Minibinder mutations against an ABM domain-containing protein from Sistotremastrum

The binder covers a surface of this Sistotremastrum protein where helices lie beside strands, mixing hydrophobic side chains with lysines and exposed backbone. It is a 77-residue minibinder that meets the target with its second and third helices. All structures and effects described here come from computation, not experiment.

Target sequence: MSASPKKIGGRFTLVAKIIAKAGKEQDVAKYLNAVRLSAISDKEPNCYTYRVNQFQNTFVIFEEYENPEALKFHSQQPDFQAWSKQIPNLVEGTPEVHFFKEQTSKL

Starting binder sequence: NKKIKKAIKKLKEFKEELEEALETGDLSQREKFRREFVFLWFKGIREVSESDDEELVKELKEIMDDVFDEAMEIFLS

Here is the predicted structure of the unmutated complex.
Amino acid sequence: MSASPKKIGGRFTLVAKIIAKAGKEQDVAKYLNAVRLSAISDKEPNCYTYRVNQFQNTFVIFEEYENPEALKFHSQQPDFQAWSKQIPNLVEGTPEVHFFKEQTSKL
Amino acid sequence: NKKIKKAIKKLKEFKEELEEALETGDLSQREKFRREFVFLWFKGIREVSESDDEELVKELKEIMDDVFDEAMEIFLS
């Protein structure tokens, strides 16, 4: 692999959808809240938004980052690591994650 | 150690798929890559935390870093 990766684009958003296994809703909420508190703290200065939304067993997370490096850094945090270890026990399947560029309205 | 070696192998195979797509400009499989990336990334995080083999953990972290950069290039293009 010859070339160094270039910094990819700027600010972007991410939507994650998680379906908690039956009876595991509160455990999922607990782990995601720890991840959220880390994300909105001074530890993650380039995470601009981390909002966890819940309806029954469905969690939808809206996130915003300065760049992909900020997302990589987020994934390396202790609370994210702890959450990741619990996913097989608490979540149906694998989290569904989608990436976006925020639509701008200059017109 | 069998689990971490498998994760490394799968990530290396995935990296080759990403590189072929980037080289040819064929991004028709972007949704498949997105699902595969998410699965492999979380699996990698778990294997890093569960293994005592420092050499394998280092190798896994390196391939995860490479895959992350290449995948995000596709997803944000």

Mutations are always in the binder, and each variant is built on and compared with the best design so far.

The first variant combines F39I, F42L and L76R. Binder F39 grazes target T94, F42 sits against target F80, S84, I87 and P95, and L76 rests on target I8, F12 and P68. The predicted outcome for engagement of the target is a loss. I39 touches T94 and R76 hydrogen-bonds to the I8 backbone, but L42 gives up S84, R76 gives up F12, and binder R34 loses its bond to the target V97 backbone. Thinner hydrophobic cover is a plausible cause.

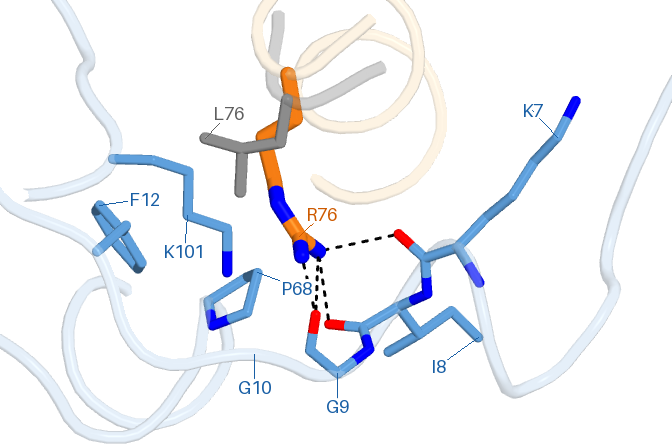
L76R near target I8, F12 and P68, with the old side chain gray, the new one orange and target residues blue. These views use one predicted model apiece and draw its polar contacts as dashes; the text counts only contacts that most of the models share.

Next come E31F, F37W and V38I. Binder E31 and F37 only brush target H98 and F99 respectively, while V38 lies on target V97. The expected effect on affinity is detrimental. W37 now rests on F99 and I38 keeps V97, but F31 finds no lasting partner. Leaving an aromatic ring unused may cost something, though the contacts offer no clear explanation.

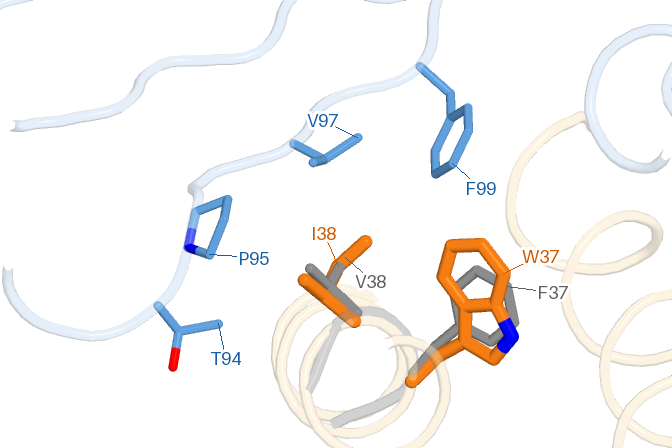
V38I and F37W beside target T94, P95, V97 and F99.

Another variant carries E19D, F68Q and M72K. Binder E19 makes no stable contact, F68 lies against target P68, L71 and K72, and M72 against target F12, P68 and F99. Following these mutations, the complex is predicted to show greatly impaired binding. The binder cannot be placed reliably, probably because polar and charged groups are poor partners for this largely hydrophobic patch.

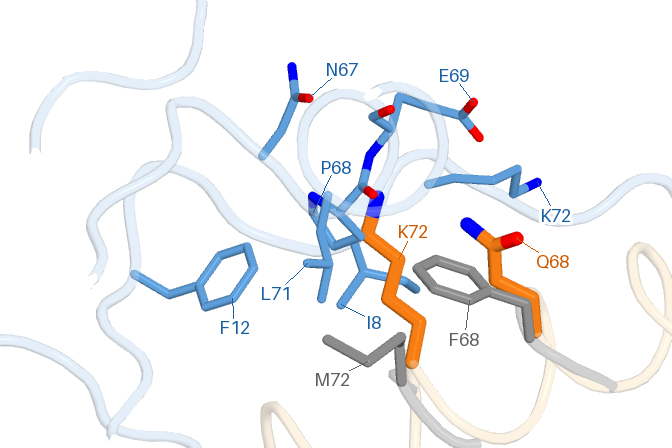
M72K and F68Q, overlaid on the earlier design's pose, near target F12, P68, L71 and K72.

W41Y, S49Q and D65S are tested together. Binder W41 leans on target S75, S49 just reaches target K85, and D65 forms a salt bridge with target K72. In the computational screen, the set is predicted to strengthen binding, and it becomes the best design so far. Y41 adds a hydrogen bond to S75, Q49 lies against target Q81 and bonds to its backbone, and S65 holds K72 through a hydrogen bond. The tyrosine hydroxyl and longer glutamine seem well matched to these polar partners, but no mutation can be credited alone.

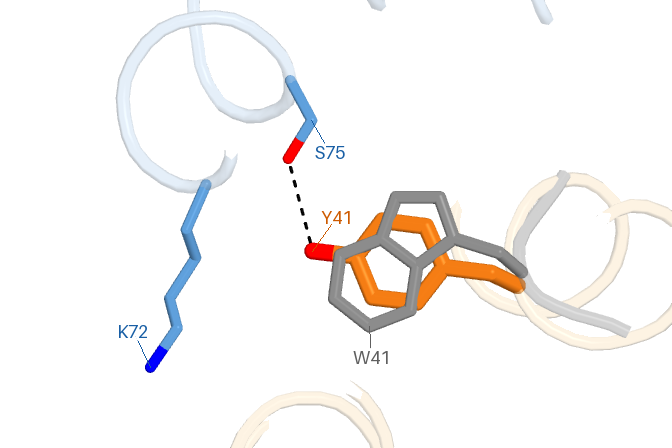
W41Y beside target K72 and S75.

The following variant pairs F39A with D53N. Binder F39 skims target T94, and D53 sits in a loop without a regular partner. Against the target, the pair makes for an essentially unchanged binder in prediction, and is not kept. A39 still skims T94 and N53 stays free, suggesting that neither position contributes much.

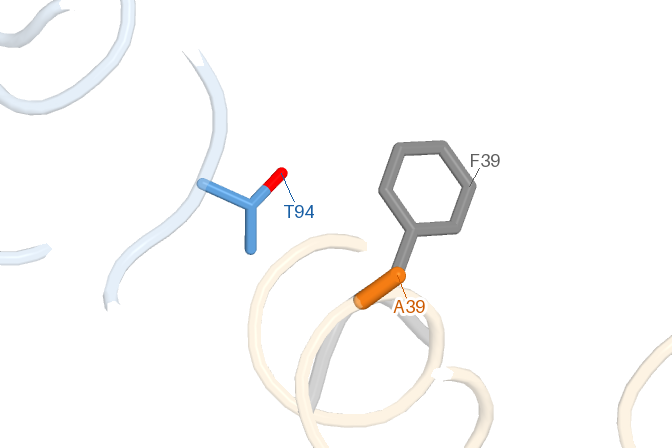
F39A near target T94.

F37L and F68E change a residue that brushes target F99 and one that covers target P68, L71 and K72. The computed outcome for target engagement is a large loss. L37 gains contact with F99, but E68 retains only K72, and binder I45 and R46 lose contact with target Q81 and S84 respectively. A carboxylate likely cannot replace a ring over proline and leucine, although F37L may share the blame.

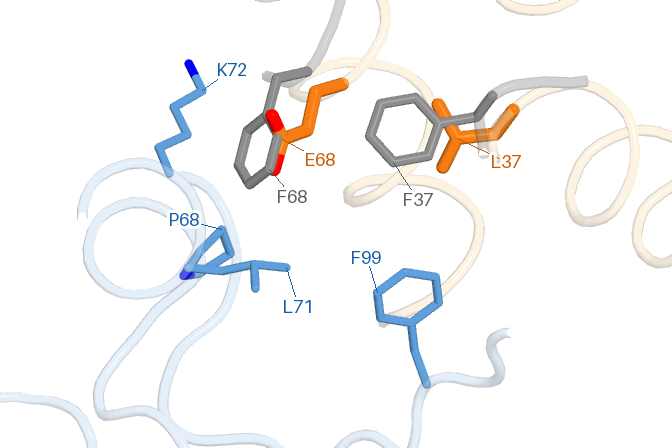
F68E and F37L with target P68, L71, K72 and F99.

S65D and F75V alter the serine bonded to target K72 and a phenylalanine resting on target F99. Little effect on affinity is expected, and neither is carried forward. D65 restores the salt bridge and V75 still reaches F99. Serine and aspartate both appear to suit the lysine, and a smaller hydrophobic group seems adequate at binder position 75.

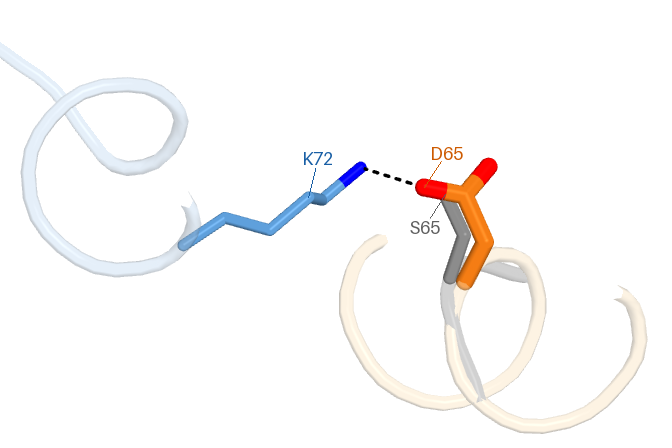
S65D beside target K72.

D69I, M72D and L76G all fall in the third helix. Binder D69 pairs with target K72 while lying near the like-charged target E69. Binder M72 touches target F12, P68, L71 and F99, and L76 touches F12 and P68. With these mutations, modelled binding is severely impaired. No dependable placement emerges, plausibly because the set removes a salt bridge, puts a charge in the hydrophobic patch and strips away a leucine.

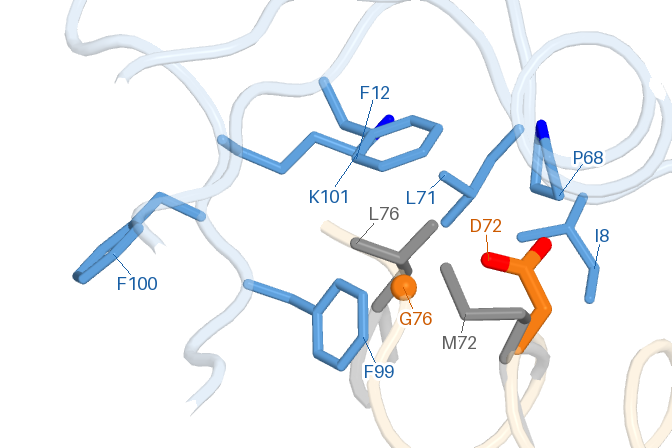
M72D and L76G, overlaid on the earlier design's pose, near target F12, P68, L71 and F99.

V38M and M72L keep both positions hydrophobic. Binder V38 contacts target T94 and V97, and M72 spans target F12, P68, L71 and F99. The pair is predicted to weaken binding greatly. M38 keeps only V97, and L72 loses F12 and L71. Branched leucine may lack the reach of methionine, so shape could matter as well as hydrophobicity, though the mutations are not tested apart.

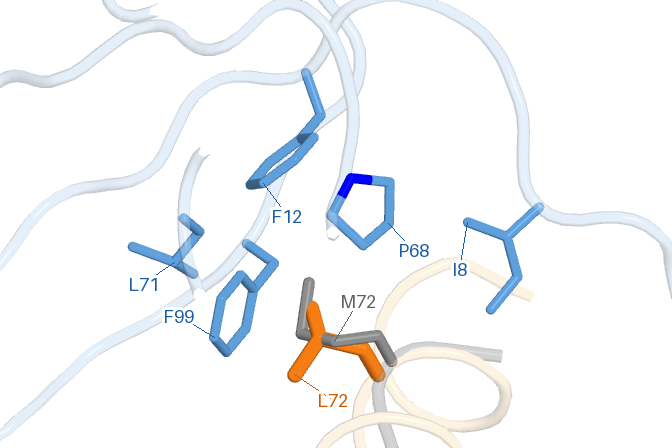
M72L among target F12, P68, L71 and F99.

F37S and F75G replace rings near target F99, the first only brushing it and the second lying against it. They make for a much worse predicted binder, whose position on the target is uncertain. Since valine is tolerated at binder position 75, the likely trouble is losing hydrophobic cover altogether, perhaps along with a helix loosened by glycine.

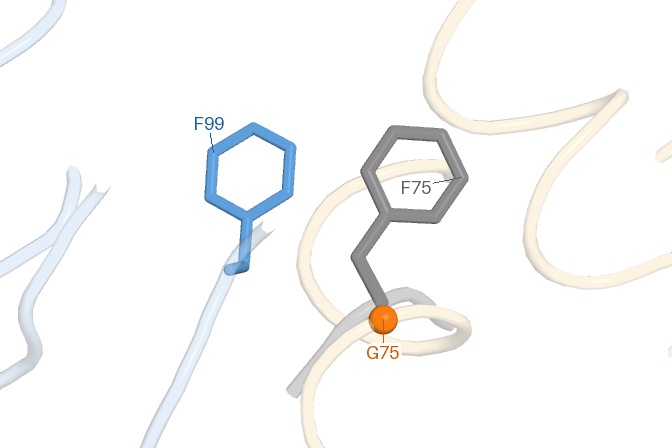
F75G near target F99.

The next variant combines F37L, Q49Y and S65D. Binder F37 grazes target F99, Q49 bonds to the target Q81 backbone, and S65 bonds to target K72. The predicted outcome is a large loss in engagement. L37 touches F99, D65 forms its salt bridge and Y49 bonds to Q81, but the backbone bond is gone, as is the bond from binder Y41 to target S75. The earlier tolerance of S65D points toward the other mutations, and both variants containing F37L fare poorly.

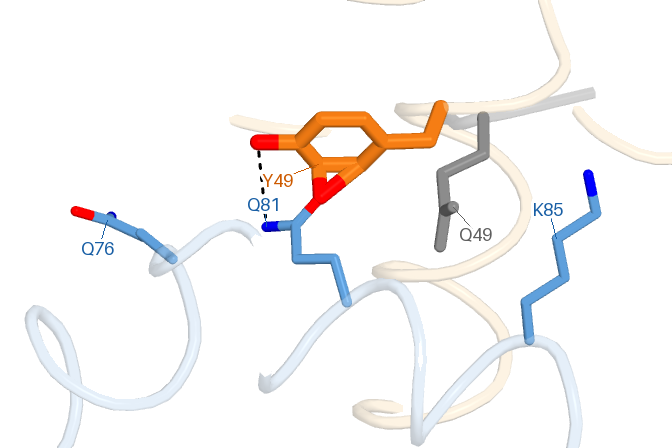
Q49Y near target Q76, Q81 and K85.

I45L and Q49S come next. Binder I45 lies against target F80, Q81 and S84, and Q49 touches Q81 and bonds to its backbone. No real effect on affinity is expected, and the pair is not kept. L45 retains F80 and S84, while S49 touches target K85. Both let go of Q81, which suggests that those contacts are dispensable here.

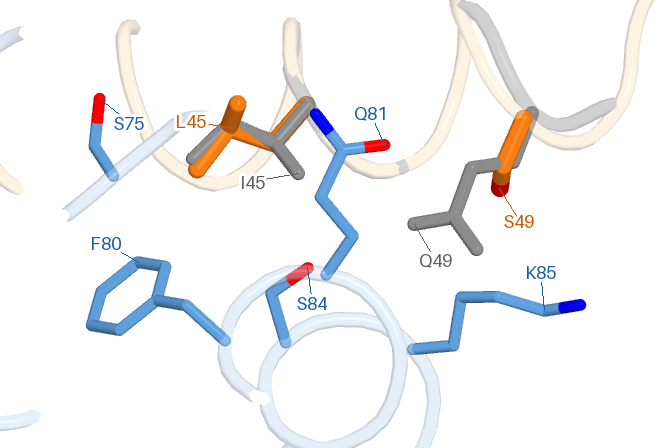
I45L and Q49S beside target F80, Q81, S84 and K85.

R46I is paired with V48A. Binder R46 lies along target S84, K85 and P88 and bonds to the S84 backbone, whereas V48 has no consistent contact. Following these mutations, the complex shows improved predicted binding, and this becomes the best design so far. I46 rests on S84 and P88, A48 stays off the target, and binder F42 regains a contact with target P95. Isoleucine may suit the proline and avoid a positive charge beside K85, while helix-favoring alanine could help indirectly.

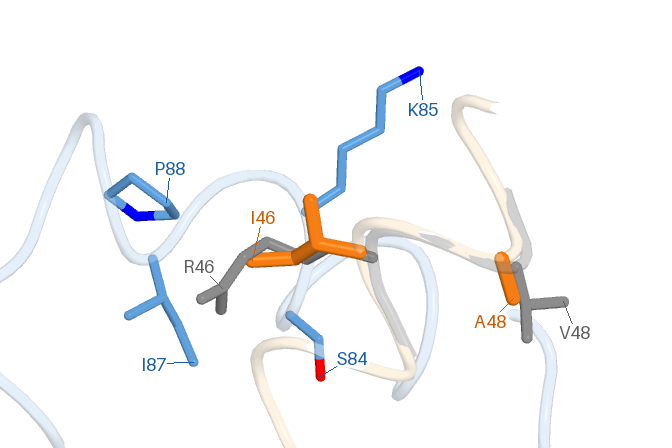
R46I and V48A with target S84, K85, I87 and P88.

F39A returns with E50D. The old residues make only glancing contact, F39 with target T94 and E50 with target K85. The screen predicts roughly unchanged binding, so the best design so far stands. A39 remains marginal and D50 gains a salt bridge with K85. Such a pair at the edge of an interface probably gains little over being solvated by water.

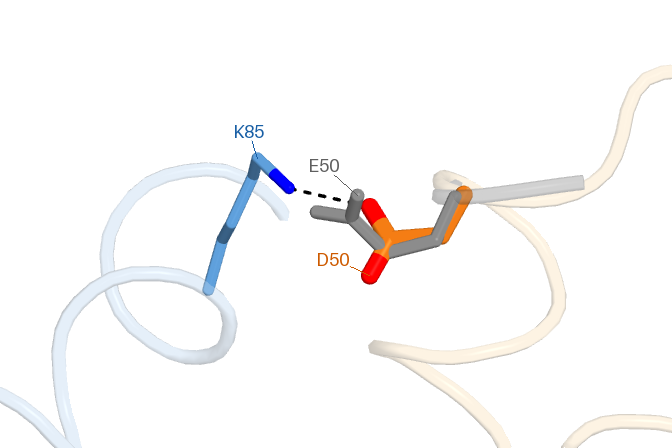
E50D beside target K85.

Another variant carries F42R, I45V and F75V. Binder F42 contacts target F80, S84, I87 and P95, I45 contacts target F80, Q81 and S84, and F75 rests on target F99. The set makes for a far worse binder in the modelling. R42 bonds to S84 but loses P95, V45 loses Q81, and V75 keeps F99. Placing a charge against F80 and I87 is the likeliest cost, particularly as F75V is tolerated in an earlier variant.

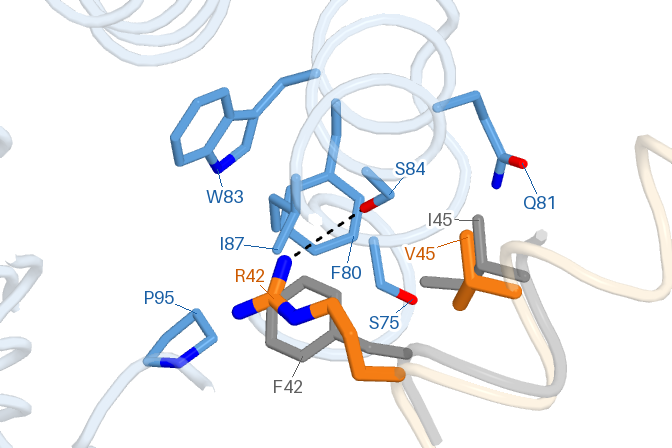
F42R and I45V among target F80, Q81, S84, I87 and P95.

R34E, M72F and L76Y are tested together. Binder R34 bonds to target H98 and the V97 backbone, M72 spans target F12, P68, L71 and F99, and L76 touches F12 and P68. The computed outcome for engagement is a loss. F72 keeps the methionine's partners, and Y76 leaves P68 but reaches target K101 and bonds to the backbone of target G10 and R11. E34 keeps H98 and loses the V97 bond, while binder Y41 no longer leans on target S75. The new contacts apparently fail to offset these losses or the added bulk.

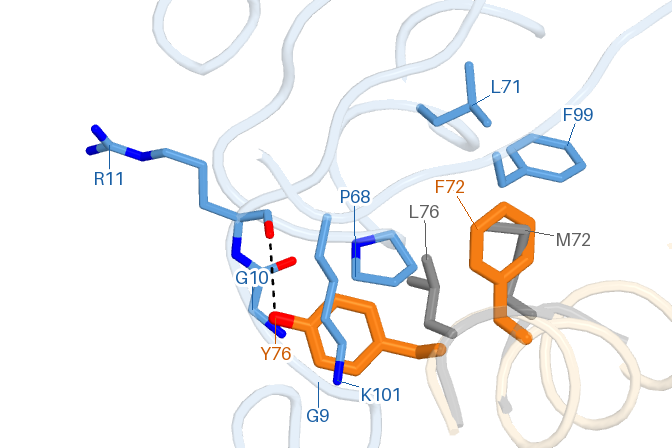
L76Y and M72F near target G10, R11, P68, L71, F99 and K101.

R34Y, F39M and F75W change the arginine bonded to target V97 and H98, the ring grazing target T94 and the ring on target F99. The expected effect on affinity is strongly detrimental. Y34 lies along V97, H98 and F99 and bonds to the backbone of V97 and F99, though the H98 bond is lost. M39 stays marginal and W75 keeps F99. These contacts do not account for so large a drop.

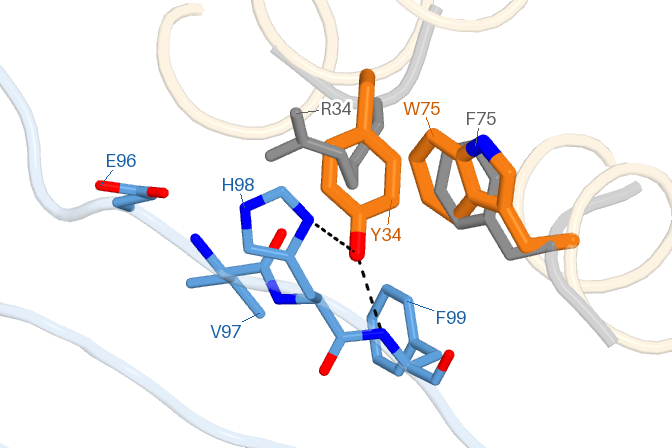
R34Y and F75W beside target E96, V97, H98 and F99.

The best design overall is the R46I and V48A variant, which also carries W41Y, S49Q and D65S. It is predicted to bind far better than the starting design, and its interface is modelled with confidence.

Final binder sequence: NKKIKKAIKKLKEFKEELEEALETGDLSQREKFRREFVFLYFKGIIEAQESDDEELVKELKEIMSDVFDEAMEIFLS

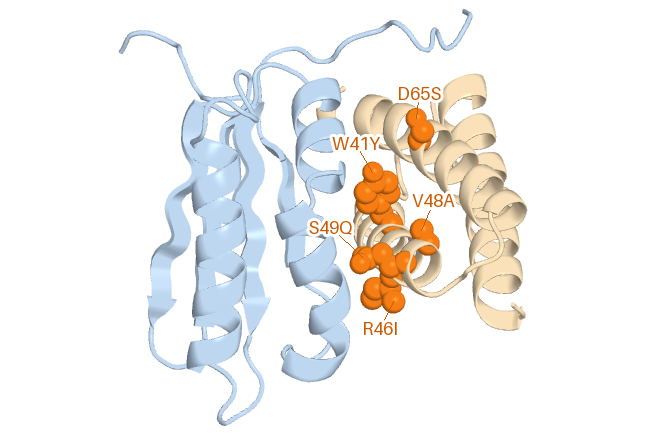
The final complex, with the target pale blue, the binder pale orange and side chains that differ from the start as orange spheres.

The predictions favor hydrophobic cover over two patches of this target. Binder F68, M72, F75 and L76 cover target F12, P68, L71 and F99, with methionine the preferred residue at 72 and valine tolerated at 75. Binder F42, I45 and I46 cover target F80, S84, I87, P88 and P95, with a ring preferred at 42 and aliphatic side chains at 45 and 46. Along the target strand, they favor keeping binder V38 on V97 and binder R34 bonded to H98 and the V97 backbone.

Around these patches, the predictions favor polar partners: tyrosine at binder 41 for target S75, aspartate at 69 and serine or aspartate at 65 for target K72, and glutamine or serine at 49. Binder positions 39, 50 and 53 appear forgiving. They disfavor charges at binder 42, 68, 72 and 76, glycine at 75 or 76, and replacing F37, although each of these is seen only alongside other mutations. Extra hydrogen bonds or larger rings do not by themselves promise stronger predicted binding.